The target was a nuclear transport factor 2 family protein from Aquimarina.

Target sequence: MLGTGCNNQKEKQNFSIEKDQKSVMAILKILDNHTISTEDKMKVWVDDLVHMAPNQPLITDKMALIAHIDKEKEFGFADMKHEITEIHSYQEIVVMQGKVTGTFYPANTETSNTFSTKNLFVFRRIKNDSLKIWKVIFNMTS

Starting binder: SKREQATEMVRSFVEEIKKRRAEKGEPVDDEDIDDAKDFAYPFGAALGISNDEVEELILKLLAE

Predicted structure:
């Protein structure tokens, strides 16, 4: 029983919460960094993504998200930081509740706008326990 | 004030739109207006500024 029972339970849970947290943090650092190209940012998303931004149309197409990111860069940039509040690892997905604090710097002005959001991310587990963003919803908290 | 900051943000979006269209020799179009709305509405909503008020500001600044 020991040789089969232990292996079966370990094989059914073949993910590491610690590894998942590190992977999520690495992805969030990419999102935080406004100097990363749109092409490189898109590498952390699955193709069948769902992006639910506040007061904006739903985006479910990778090409539409690329256009959205490129347009955002024309209007300015944000210096922001994602923080993990809770993270839950499952066989096929990782769910992360988090928040963002930041400052948006519009183009062509010296003024800036502080903001914060509350966020829910769902990451899809792909080969070798790597993660990509599948779904995100966020809302302004200030 | 936060309303003043939001107003200046919307002005920046409109100025960027005008600048880029002028560089191409093209008029501002409806897609430009939609883009400004998409990026301005969340900040307005956080301050209790209606989408209608944000839209009015965008159109007013475009007419200047």
């Amino acid at each position: 029983m020991l040789g089969t029972g232990c292996n079966n339970q370990k094989e059914k849970q073949n993910f590491s919460i610690e590894k998942d947290q590190k992977s999520v943090m690495a992805i969030l650092k990419i999102l935080d960094n406004h100097t990363i190209s749109t092409e490189d940012k898109m590498k952390v998303w699955v193709d069948d993504l769902v992006h639910m931004a506040p007061n904006q149309p739903l985006i479910t197409d990778k090409m539409a998200l690329i256009a959205h990111i490129d347009k955002e860069k024309e209007f300015g940039f944000a210096d922001m930081k994602h923080e993990i509040t809770e993270i839950h690892s499952y066989q096929e997905i990782v769910v992360m509740q988090g928040k963002v604090t930041g400052t948006f710097y519009p183009a062509n002005t010296e003024t800036s706008n502080t903001f914060s959001t509350k966020n829910l991310f769902v990451f899809r587990r792909i080969k070798n326990d790597s993660l990509k963003i599948w779904k995100v919803i966020f809302n302004m908290t200030s | 004030s936060k309303r003043e900051q939001a107003t200046e943000m919307v002005r920046s979006f409109v100025e960027e739109i005008k600048k880029r269209r002028a560089e191409k020799g093209e008029p501002v179009d409806d897609e430009d207006i939609d883009d400004a709305k998409d990026f301005a509405y969340p900040f307005g909503a956080a301050l209790g500024i209606s989408n209608d008020e944000v839209e009015e500001l965008i159109l007013k600044l475009l007419a200047e």

All structures and substitution effects described here were computed predictions, not measurements.

## Variant 1: P42L

Binder P42, in helix 2, rested against target P54, N55 and M140. Leucine made a far poorer predicted binder. It kept P54 and M140 but lost N55, and neighboring binder F43 left target N113, suggesting that the branched side chain shifted the helix.

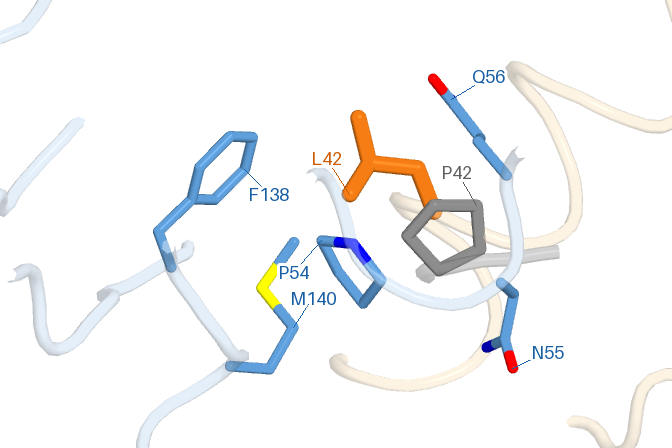
P42L near target P54, N55 and M140, with the old side chain gray, the new one orange and target residues blue. Each close-up shows one of several predicted models, with close polar atoms joined by dashes; some don't hold up in repeat predictions, and the text doesn't count them.

## Variant 2: Q5E/A6L

In helix 1, binder Q5 grazed target S112 and N113, and binder A6 grazed N113. Predicted binding was greatly reduced. The binder could not be placed reliably, leaving no contacts to explain the loss.

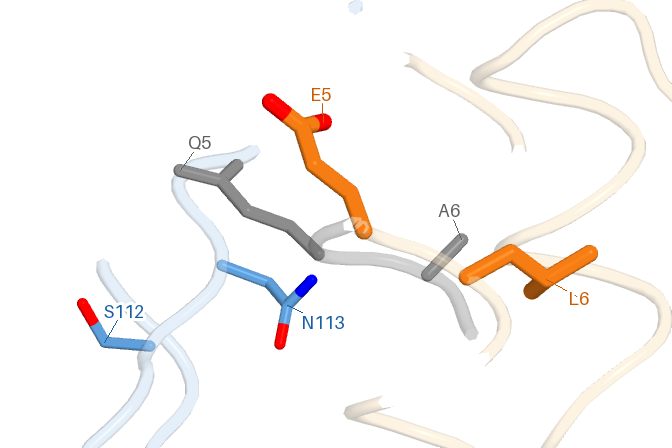
Q5E/A6L overlaid on the baseline pose, beside target S112 and N113.

## Variant 3: S12A/F39Y/F43A

Binder S12 hydrogen-bonded to the target's A107 backbone. Binder F39 lay against target H68, K71, E72 and F75, and binder F43 against target F104, N113, F115 and M140. The modelled interaction became much weaker, with no dependable pose. Removing a hydrogen bond and a large hydrophobic ring was plausibly costly, though neither change was isolated.

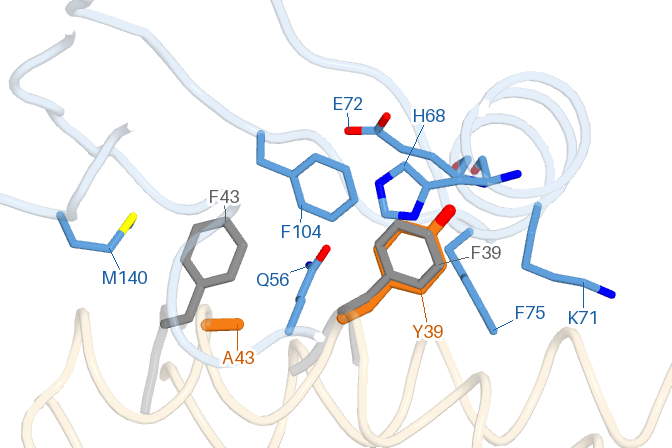
F39Y/F43A overlaid on the baseline pose, near target H68, F75, F104 and M140.

## Variant 4: Q5K/I17V/P42T

Binder Q5 skirted target S112 and N113, binder I17 touched target F75, and binder P42 met target P54, N55 and M140. Predicted affinity was lower. K5 and V17 kept their predecessors' partners, while T42 hydrogen-bonded to target Q56 and the P54 backbone. These bonds may not have repaid the lost nonpolar packing.

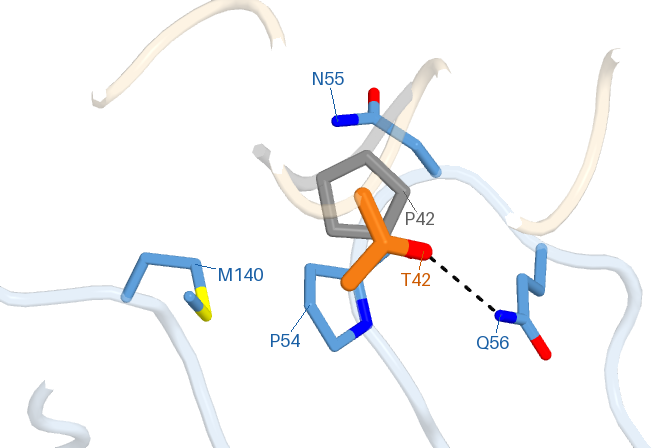
P42T with target P54, N55, Q56 and M140.

## Variant 5: Q5L/P42W

Binder Q5 lay at the edge of target S112 and N113, while binder P42 sat against target P54, N55 and M140. Predicted binding fell sharply. No reliable pose emerged; tryptophan may have been too bulky, although Q5L could also have contributed.

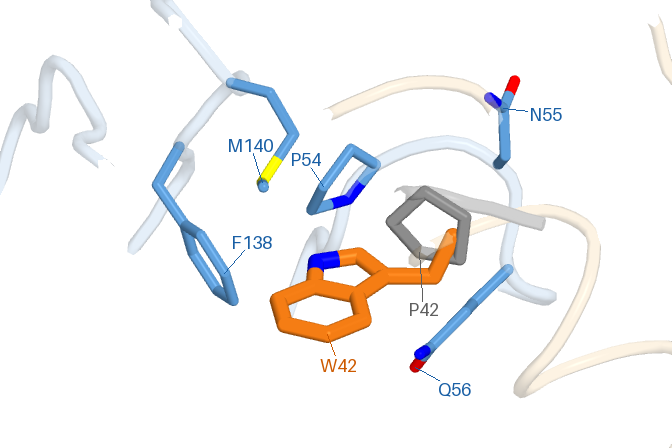
P42W overlaid on the baseline pose, near target P54, F138 and M140.

## Variant 6: R20K/A46Q

Binder R20, in helix 1, formed a salt bridge with target E74, and binder A46, in helix 2, touched target M140. This variant was a better predicted binder and became the baseline.

K20 kept the salt bridge. Q46 retained M140, reached target F115 and hydrogen-bonded to the target's T114 backbone, while binder E31 gained a salt bridge with target K71. Glutamine's length and amide tip probably suited the target's strands, but its effect was not separated from R20K.

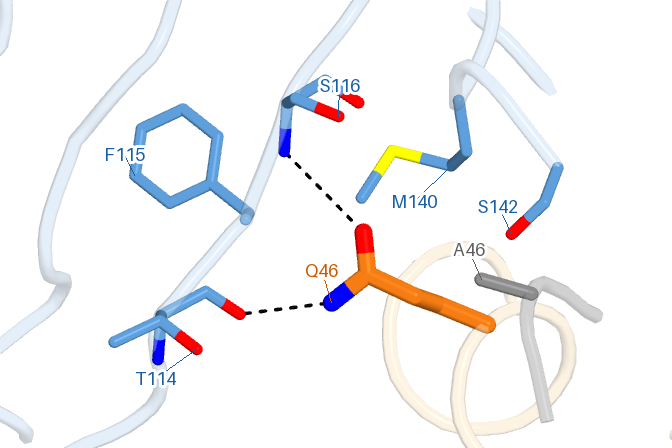
A46Q with target T114, F115, S116 and M140.

## Variant 7: F13M/F39Y/Y41M

Binder F13 contacted target F75 and F104, binder F39 met target H68, K71, E72 and F75, and binder Y41 brushed target N55. The modelled interaction weakened. M13 lost F104, Y39 exchanged H68 and K71 for F104, and M41 stayed peripheral. Disturbed aromatic packing was a plausible cause.

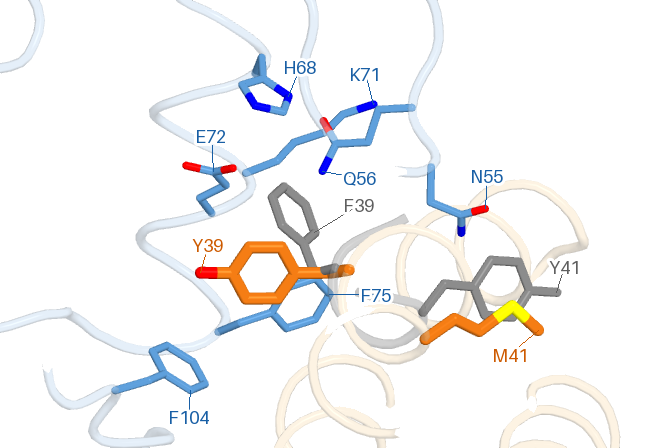
F39Y/Y41M with target N55, E72, F75 and F104.

## Variant 8: F13W/D38N/N51Q

Binder F13 leaned on target F75 and F104, binder D38 made a backbone hydrogen bond to target Q56, and binder N51, in helix 3, grazed target N55. Predicted affinity was much lower, and the pose was uncertain. Tryptophan may have crowded the aromatic cluster, but the substitutions were not tested separately.

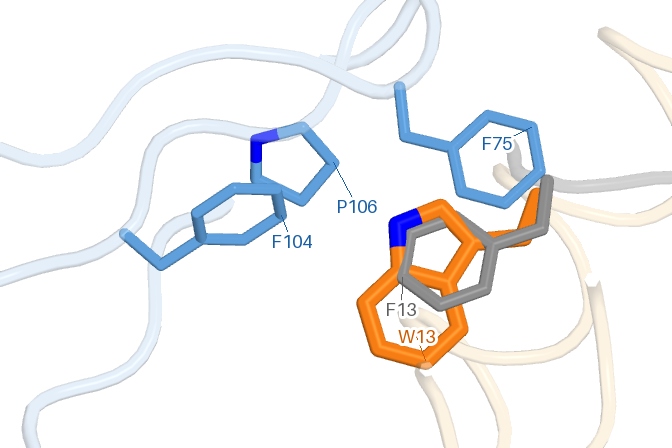
F13W with target F75, F104 and P106.

## Variant 9: P42M

In the baseline, binder P42 touched target P54 and M140. Predicted binding improved, and methionine was carried forward.

M42 kept P54 and reached target F138 instead of M140. The binder's Y41 backbone gained a hydrogen bond to target N55, and binder F39 traded target H68 and K71 for F104. A flexible, unbranched chain may have reached hydrophobic surface that leucine could not.

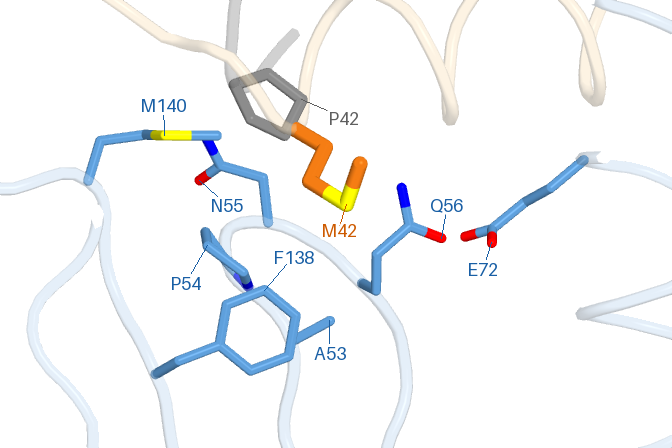
P42M with target P54, N55, F138 and M140.

## Variant 10: E16K/A45K

Binder E16, in helix 1, touched target A107 and hydrogen-bonded to N108; binder A45, in helix 2, just reached target S142. The pair gave a poorer predicted binder. K16 moved to target E74 without forming a salt bridge, and K45 found no lasting partner, so perhaps too little replaced the loop contacts.

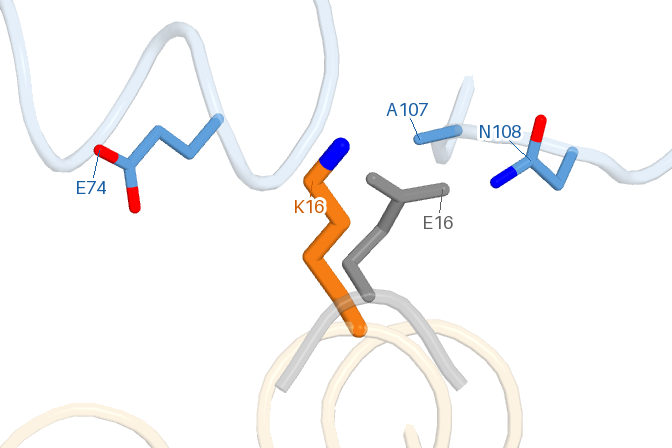
E16K with target E74, A107 and N108.

## Variant 11: F39Y/Q46A

Binder F39 lay against target E72, F75 and F104, while binder Q46 touched target M140 and now hydrogen-bonded to the S116 backbone. Predicted affinity dropped steeply. Y39 lost F104, and A46 made no consistent contact. This fitted a useful role for glutamine, although every variant containing F39Y had also fared worse.

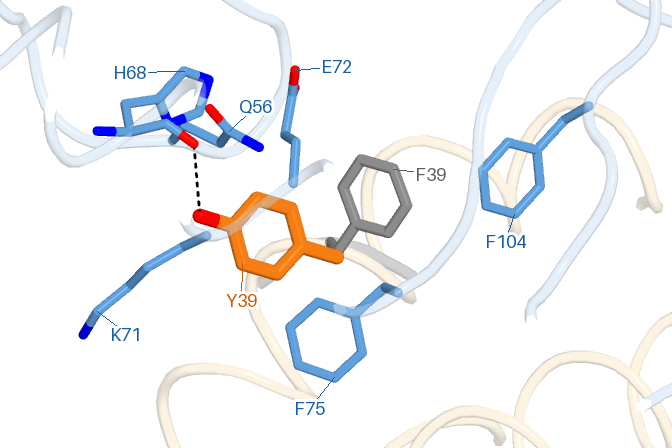
F39Y with target E72, F75 and F104.

## Variant 12: A45Q

Binder A45 made only glancing contact with target S142. With glutamine, predicted binding was reduced. Q45 had no stable partner, binder M9 lost target N113, and binder F39 shifted from target F104 to H68 and K71. These scattered changes offered no clear explanation.

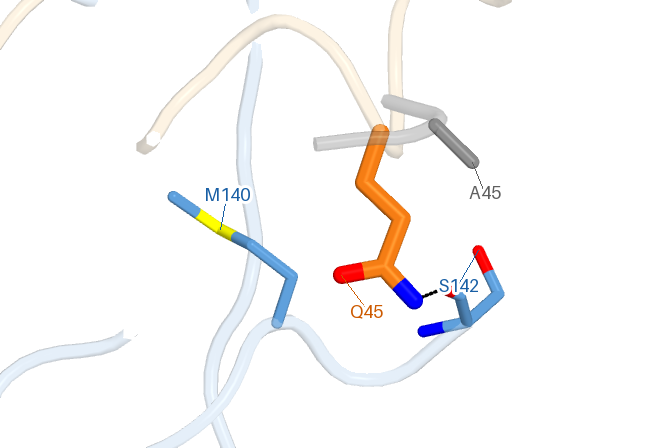
A45Q with target M140 and S142.

## Variant 13: I17W

Binder I17, in helix 1, rested on target F75. The modelled interaction got far weaker, and the binder's placement became unreliable. The large indole ring probably did not fit beside F75, which binder F13, D35 and F39 also surrounded.

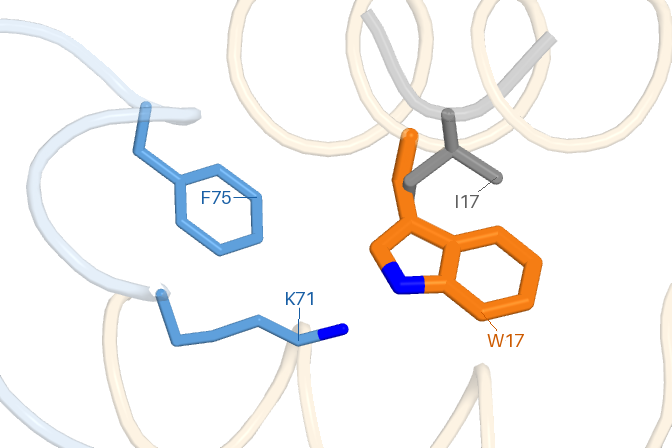
I17W with target K71 and F75.

## Variant 14: E16A/Q46L

Binder E16 touched target A107 and hydrogen-bonded to N108, while binder Q46 engaged target M140 and the S116 backbone. This was a much poorer predicted binder. A16 only skimmed target E74, F75 and N108. L46 retained M140, but its side chain could not hydrogen-bond. Losing polar anchors on both helices likely mattered.

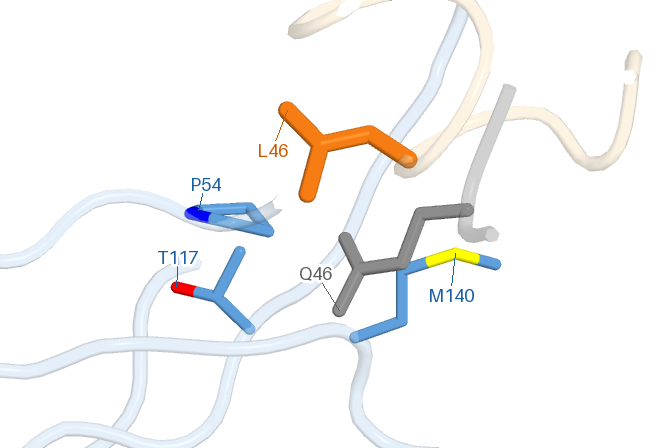
Q46L near target P54, T117 and M140, with the baseline binder overlaid on the variant's pose.

## Variant 15: K60A

Binder K60, in helix 3, had no persistent contact with the target. Predicted binding was essentially unchanged, and the baseline kept lysine. Alanine found no partner either, consistent with a position outside the interface.

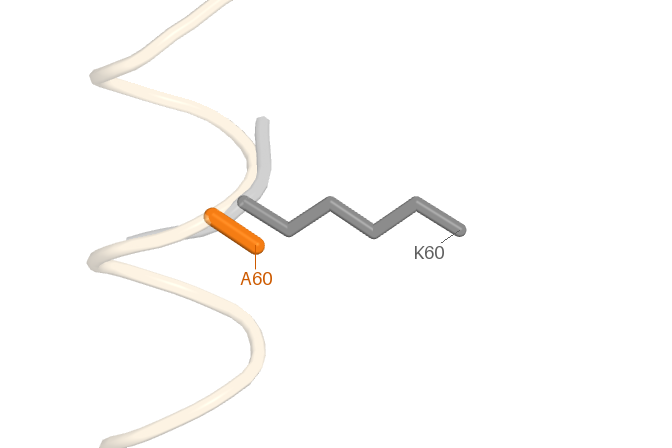
K60A, with no target residue near enough to draw.

## Variant 16: A6L/E16V/M42P

Binder A6 grazed target N113, binder E16 engaged target A107 and N108, and binder M42 touched target P54 and F138. Predicted affinity was higher, and all three substitutions entered the baseline.

V16 settled against target E74 and F75, while L6 remained marginal. The restored P42 met target P54, N55 and M140, and binder F39 regained target H68 and K71. Valine may have extended the hydrophobic cluster around F75, but it was not tested alone. Context seemed to matter, since methionine had earlier beaten proline and A6L had fared badly alongside Q5E.

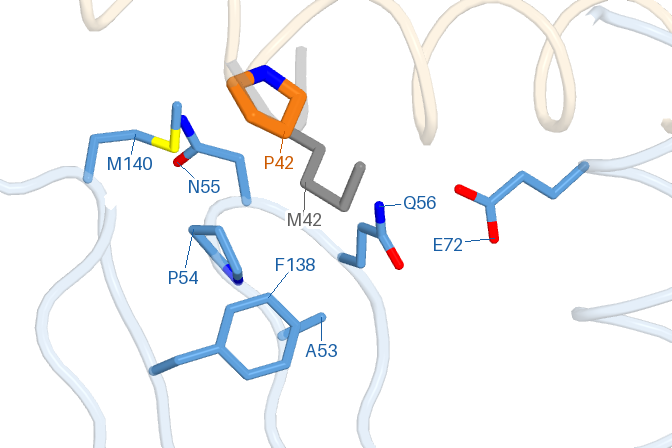
M42P with target P54, N55, F138 and M140.

## Variant 17: V16A/D35Y/F39H

Binder V16, D35 and F39 all touched target F75, and D35 also formed a salt bridge with target K71. Predicted binding was severely reduced, with no trustworthy pose. Thinning the hydrophobic cover of F75 while removing a charge partner for K71 could account for the loss.

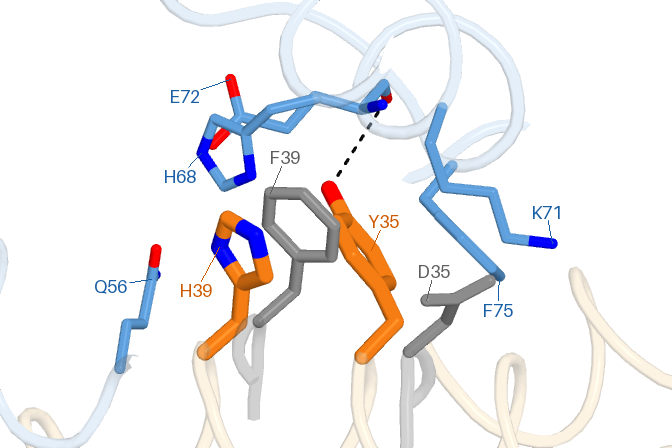
D35Y/F39H with target H68, K71, E72 and F75.

## The resulting design

Variant 16 was the best overall and a far better predicted binder than the start, from which it differed by A6L/E16V/R20K/A46Q. Its interface was modelled with confidence.

Final binder: SKREQLTEMVRSFVEVIKKKRAEKGEPVDDEDIDDAKDFAYPFGAQLGISNDEVEELILKLLAE

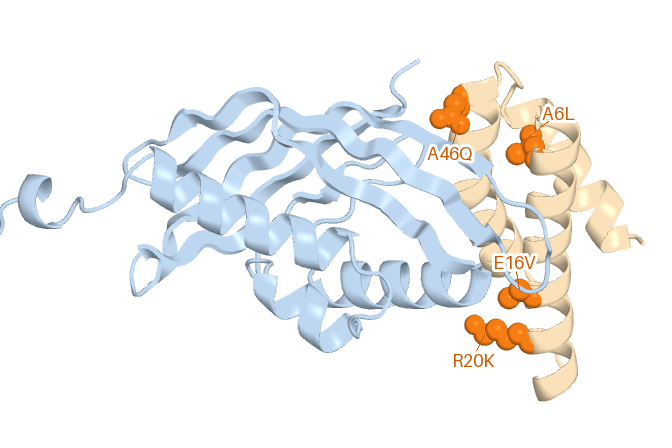
The final complex, with the target pale blue, the binder pale orange and side chains changed from the start as orange spheres.

The predictions favored a hydrophobic core around target F75, F104 and F115, supplied by binder M9, F13, V16 and I17 on helix 1 and F39 and F43 on helix 2. Every variant that replaced one of those binder phenylalanines fared worse, though always alongside other substitutions. Complementary charges bordered the core, with binder E31 and D35 facing target K71 and binder K20 facing target E74.

At binder position 46, the predictions favored glutamine, which could lie against target F115 and M140 while hydrogen-bonding to the T114 and S116 backbone. Binder S12 similarly held the target's A107 backbone. Beside target P54, binder position 42 suited proline or methionine, depending on context.

The clearest things to avoid in the binder were leucine at 42 and tryptophan at 17, followed by glutamine at 45. On weaker evidence from combined substitutions, the predictions also disfavored tryptophan at 13 or 42, more polar rings at 39, and alanine or lysine at 16.